Scientist: The target is a tyrosine--tRNA ligase from the TACK group, possibly just one domain: MIEAKMSKSRPGGAIFIHDSPETIIRKVRGAFCPPREVELNPVMELAKYVVFRDRREPLVVVNRKTGEKLVFNSYSELEDAYVRGRVHPLDLKLTIAEELIRVLEPARRYFLEGAGRRYLEEMREIRITR

The starting binder is a nanobody: QVQLQESGGGLVQPGGSLRLSCIASGRISSINSMGWFRQVPGKERTFVSGIKLADDSTYYVNSVKGRFTISRDRAKNTVYLQMNSLKPEDTAVYYCAADTQYSYPWYWGQGTQVTVSS

Predicted complex (target, then binder):
């Protein structure tokens, strides 16, 4: 089960495996994401620890205003570009949200639609009734 | 769209204190976060402190932790930066900044000068 590091260190920002795509987009768009700042940036933490964790393909960030595509083969490349102001916070947020939805898809299907649904419902029943 | 106006800068001696204020106006309901950046001539603006408006979560770079406190007054749409134990390296133009859920760029104020010297 994958939990975003941002969710563990900041109340109200937790991203859960059962979150819908729309909820993930909303939470990421509302996250603290200051320009050029990496260490105090929950969105960059998601990029580092979730999106790039087992990634086998480049990450593409599209500038929404110009259509320019920036291609990153590693987290370090993305980090350098963000510090230099080449990646706008909103473009980063939208890209990271989309990639989170994709990365979390197999787990979501297992717990919401597959064999894992029973366990999720049992956990919710126990908590609510007790 | 969003206008930001800083105030409270000035000249202080090392060890002194200042309180910066930033009043937001315009389409303020769309603001997600506010914060402070600072800039020394010839260098890029760097992040200092921020606050998420939904839950008042605060953020501080290590060089200011324990000395600076960010806060806000919801009724006045104002964010404050209380700066204590000021050092000469805190000398900079301080900019208020705001992030909205709809804006492509962050919004910036005009800046207020803080000078710490003996």

Where do they meet?

Colleague: Numbering sequentially along each chain, rather than by an antibody scheme, the site centres on the target loop containing Phe32, Pro34 and Pro35. Binder Ser33, Phe47, Lys52 and Tyr59 surround that phenylalanine, while binder Trp106 covers the prolines. In CDR3, Asp99 pairs with target Lys93, and Tyr104 reaches target His88 and Asp91. All the structures and binding effects here are predictions, not measurements.

Scientist: Each step mutates the best binder so far, the template. Is p.Gly50Asp expected to increase affinity?

Colleague: No; a large decrease is expected. Gly50, in CDR2, only grazes target Phe32, and the variant has no reliable pose. A charged side chain probably fits badly beside that ring.

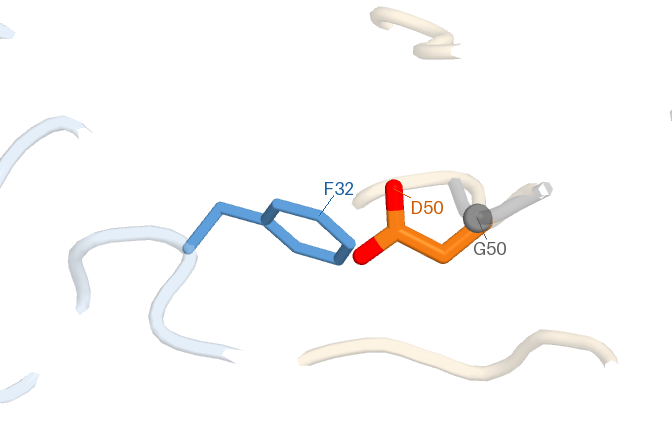
Binder p.Gly50Asp overlaid on the template's pose near target Phe32, with the old residue gray, the new orange and target residues blue. Dashes in these pictures mark polar contacts in a single prediction; some don't hold up in repeat predictions, and the text doesn't count them.

Scientist: Characterise the effect of p.Lys52Asn + p.Trp106Asp.

Colleague: Unfavourable: predicted binding suffers greatly. The pair replaces CDR2's lysine against target Phe32 and CDR3's tryptophan over the target prolines, and no convincing complex emerges. Aspartate seems a poor cover for nonpolar rings, but neither mutation is isolated.

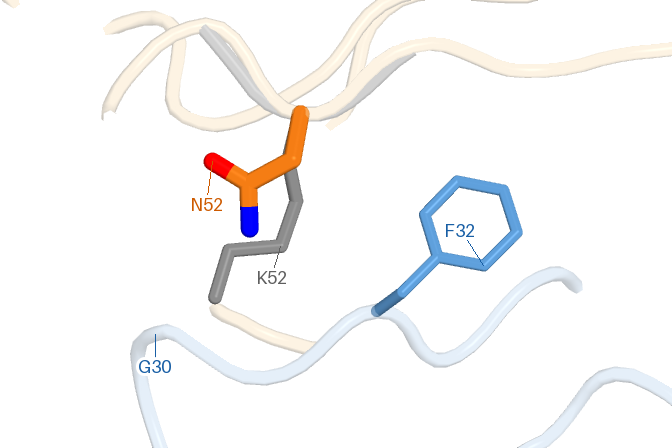
Binder p.Lys52Asn overlaid on the template's pose, with target Gly30 and Phe32.

Scientist: Might p.Asn32Lys + p.Tyr59Thr bind more poorly?

Colleague: Yes, much poorer binding is expected. CDR1's Asn32 lightly touches target Arg29 and Gly30, while CDR2's Tyr59 rests against target Phe32. Threonine may be too small to replace that ring, though the variant's placement is uncertain and either mutation could contribute.

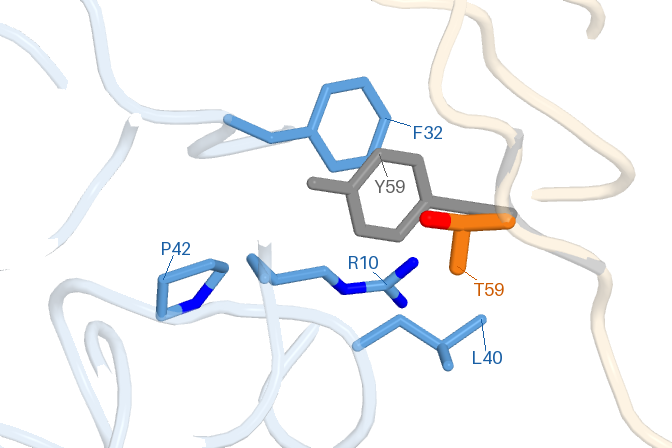
Binder p.Tyr59Thr overlaid on the template's pose, with target Phe32, Leu40 and Pro42.

Scientist: Give me a call on p.Asn32Thr + p.Tyr59Asp: keep, cut, or indifferent?

Colleague: Cut; predicted binding worsens sharply, with no dependable pose. Trading an aromatic ring for a carboxylate beside target Phe32 is plausibly costly, but the CDR1 mutation's share is unknown.

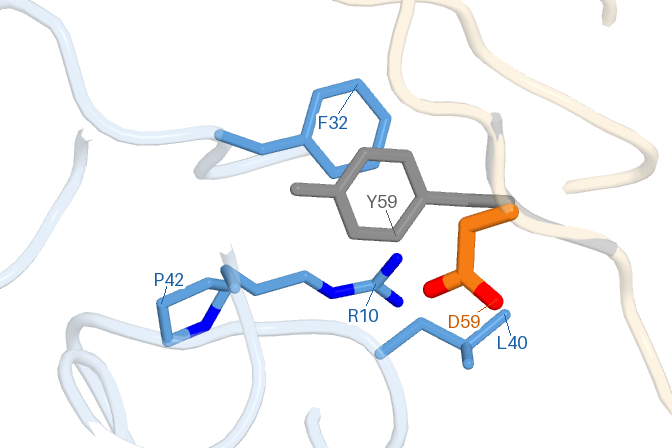
Binder p.Tyr59Asp overlaid on the template's pose, with target Phe32, Leu40 and Pro42.

Scientist: Does p.Lys52Asn + p.Tyr104Gln undermine what the template does well?

Colleague: No, it builds on it: predicted binding improves, and this becomes the template. Binder Asn52 exchanges lysine's packing against target Phe32 for a hydrogen bond to the target's Gly30 backbone. Binder Gln104 retains tyrosine's contacts with target Lys65, His88 and Asp91, including the Asp91 hydrogen bond, but drops those to Asn63 and the His88 backbone. Binder Glu44 also stops packing against target Arg36. Amides may suit these polar spots, although the credit cannot be divided.

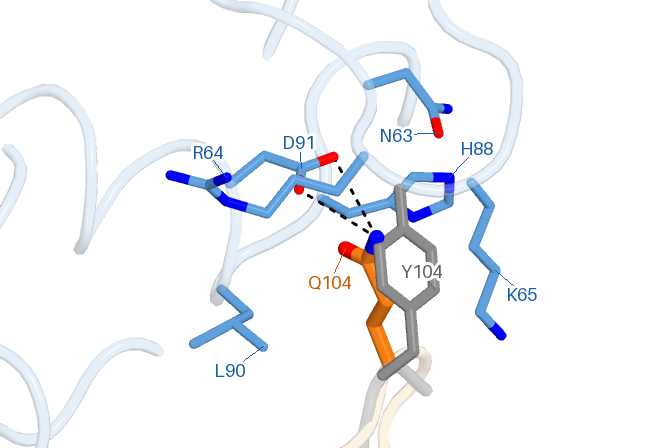
Binder p.Tyr104Gln, with target Asn63, Lys65, His88 and Asp91.

Scientist: Is p.Asp99Gln + p.Gln104Tyr a weaker or stronger partner?

Colleague: Much weaker, by prediction. Binder residue 99 trades its salt bridge with target Lys93 for a hydrogen bond to the target's Cys33 backbone. The restored tyrosine keeps glutamine's contacts and adds target Arg64 and Leu90, so the lost charge pair is the likelier cause, though it is not isolated.

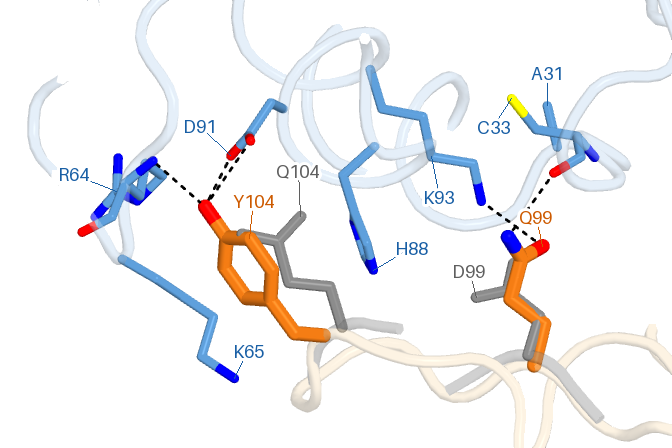
Binder p.Asp99Gln + p.Gln104Tyr, with target Cys33, His88, Asp91 and Lys93.

Scientist: Is p.Tyr59Phe expected to increase affinity?

Colleague: No; a decrease is expected. The ring still meets target Phe32 but switches from target Pro42 to Leu40. Elsewhere, binder Gln104 loses its packing with target Lys65, and binder Trp108 with target Pro35. The hydroxyl may help set how the nanobody sits.

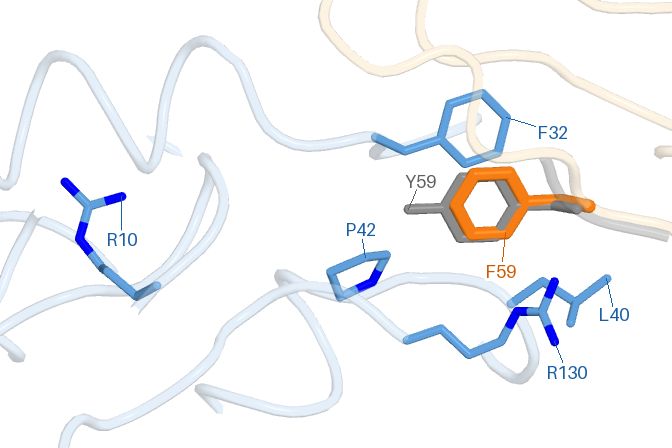
Binder p.Tyr59Phe, with target Phe32, Leu40 and Pro42.

Scientist: How would you characterise p.Asn32Tyr + p.Tyr59Lys?

Colleague: Unfavourable: computed binding suffers badly. In this template, binder Asn32 hydrogen-bonds to the target's Arg29 backbone, and Tyr59 lies against target Phe32 and Pro42. Both interactions are at risk, but the variant cannot be placed well enough to tell what survives.

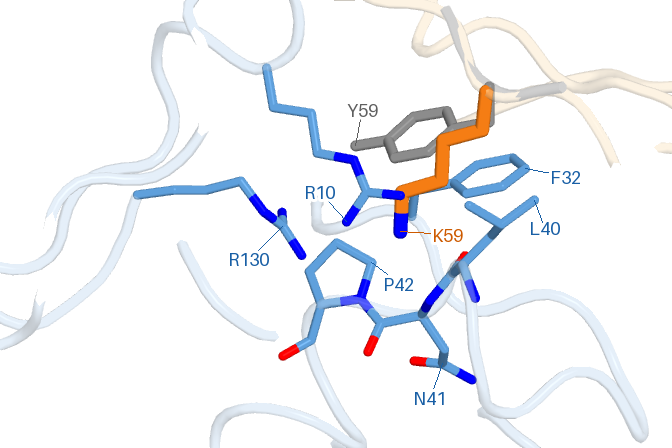
Binder p.Tyr59Lys overlaid on the template's pose, with target Phe32, Leu40 and Pro42.

Scientist: Might p.Tyr59Glu bind more poorly?

Colleague: Yes, far poorer binding is expected, and the pose is unresolved. This mutation stands alone, strengthening the inference that target Phe32 and Pro42 prefer an aromatic neighbour.

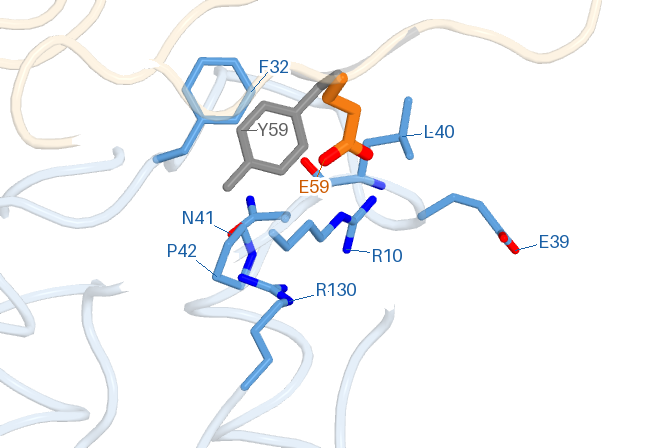
Binder p.Tyr59Glu overlaid on the template's pose, with target Phe32, Leu40 and Pro42.

Scientist: Your call on p.Trp106Tyr: keep, cut, or indifferent?

Colleague: Cut; modelled binding worsens greatly. The tryptophan spans target Cys33, Pro34, Pro35 and Pro89, whereas tyrosine yields no trustworthy arrangement. Prolines stack well on aromatic faces, but a single ring may be too small here.

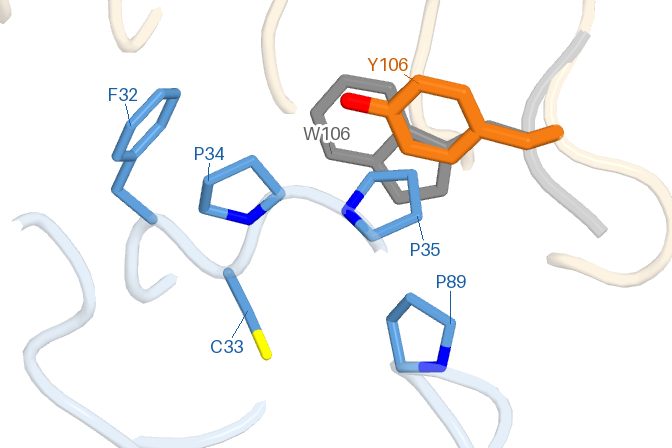
Binder p.Trp106Tyr, with target Cys33, Pro34, Pro35 and Pro89.

Scientist: Does p.Trp106Ile undermine what the template does well?

Colleague: Yes, it is predicted to undermine it severely, leaving no clear binding mode. Isoleucine is hydrophobic, but its branched chain presumably cannot cover the target prolines as the flat indole does.

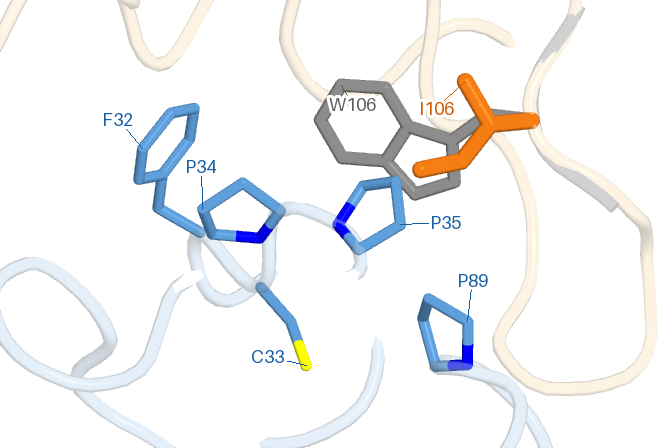
Binder p.Trp106Ile overlaid on the template's pose, with target Pro34, Pro35 and Pro89.

Scientist: Is p.Asp55Gln + p.Trp106Leu a weaker or stronger partner?

Colleague: Far weaker, the prediction suggests, with no reliable placement. CDR2's Asp55 has no consistent contact with the target, so suspicion falls on removing the indole from the target prolines, without excluding the other mutation.

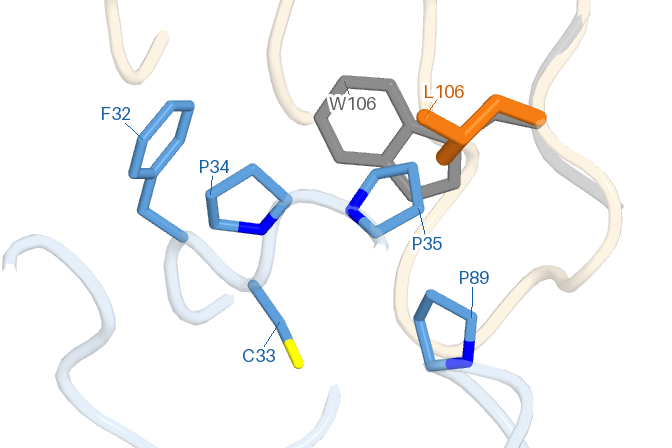
Binder p.Trp106Leu overlaid on the template's pose, with target Pro34, Pro35 and Pro89.

Scientist: Is p.Asn52Arg + p.Ser103Val expected to increase affinity?

Colleague: No; a large decrease is expected. Arginine keeps the hydrogen bond to target Gly30 and reaches target Pro11 and Gly12, while CDR3's residue 103 only brushes target Leu90 either way. Binder Glu44 regains packing with target Arg36, but binder Tyr59 loses target Pro42. These contacts do not readily explain so large a drop.

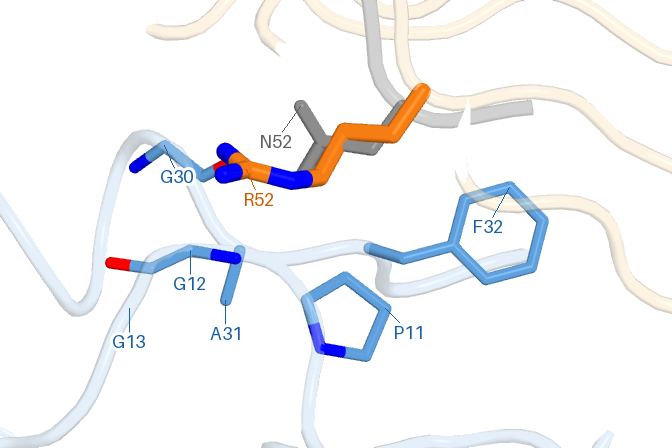
Binder p.Asn52Arg, with target Pro11, Gly12 and Gly30.

Scientist: Characterise the effect of p.Asp99Glu.

Colleague: Favourable: predicted binding improves, and the mutation joins the template. Both acids form a salt bridge with target Lys93. Glutamate's extra methylene may allow a more relaxed geometry, though the contacts alone do not show why it does better.

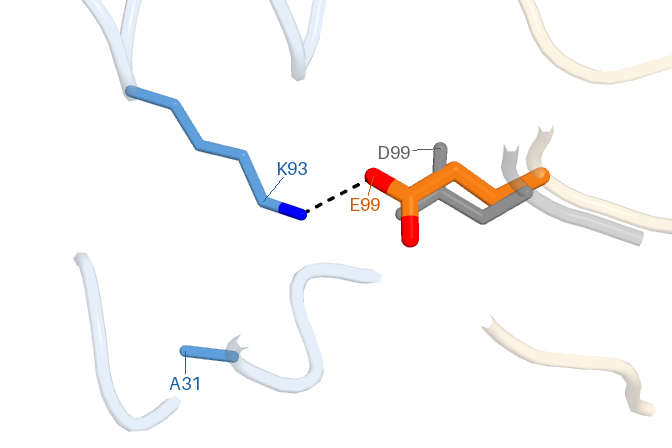
Binder p.Asp99Glu, with target Ala31 and Lys93.

Scientist: Might p.Asn32Ile + p.Pro105Ser bind more poorly?

Colleague: No; it is predicted to bind better, and both mutations are kept. Binder Asn32 only skims target Arg29 in this template, whereas isoleucine settles against target Gly30. In CDR3, Pro105 grazes target His88, and serine lightly touches target Pro35 and Pro89 too. New hydrogen bonds join the backbones of binder Gln104 and target Leu90, and binder Trp106 to the target's Cys33 backbone. Better CDR1 packing, a loop freed from proline's constraint, or both could be responsible.

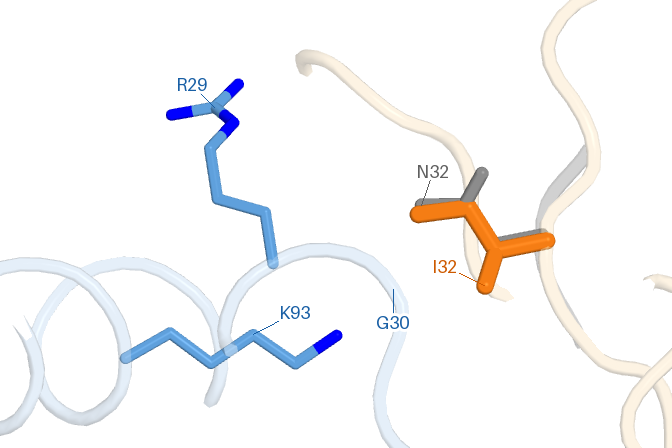
Binder p.Asn32Ile, with target Arg29, Gly30 and Lys93.

Scientist: Which design is best overall?

Colleague: The one carrying p.Asn32Ile + p.Lys52Asn + p.Asp99Glu + p.Tyr104Gln + p.Pro105Ser. It is predicted to bind far better than the start, with a confidently modelled interface. Its sequence is: QVQLQESGGGLVQPGGSLRLSCIASGRISSIISMGWFRQVPGKERTFVSGINLADDSTYYVNSVKGRFTISRDRAKNTVYLQMNSLKPEDTAVYYCAAETQYSQSWYWGQGTQVTVSS

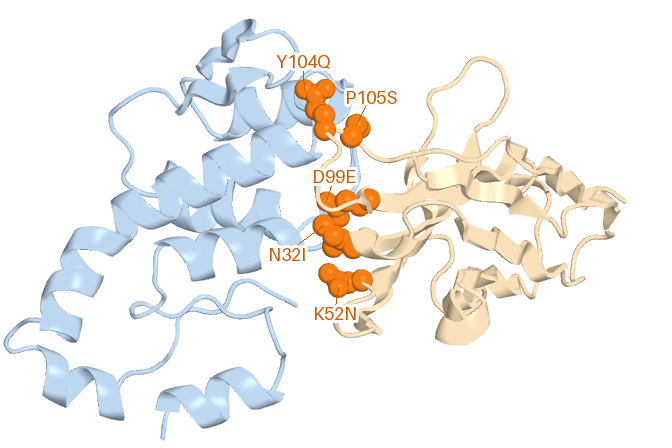
The final complex, with the target pale blue, the binder pale orange and side chains differing from the start as orange spheres.

Scientist: So what does this target want from a binder?

Colleague: The predictions favour aromatic cover for the target's Phe32 and nearby prolines, specifically tryptophan at binder position 106 and tyrosine at 59. Framework Phe37, Phe47 and Trp108 extend that cover, and Glu44 pairs with target Arg36, though no step varies those positions. Facing target Lys93, an acid is favoured at 99, preferably glutamate.

Around that core, the favoured binder residues come in pairs: Asn52 with Gln104, amides that hydrogen-bond to the target, and Ile32 with Ser105, offering nonpolar packing and perhaps a more adaptable loop. The predictions argue against aspartate in place of binder Gly50, smaller substitutes for Trp106, and replacing Tyr59, where even losing the hydroxyl carries a cost.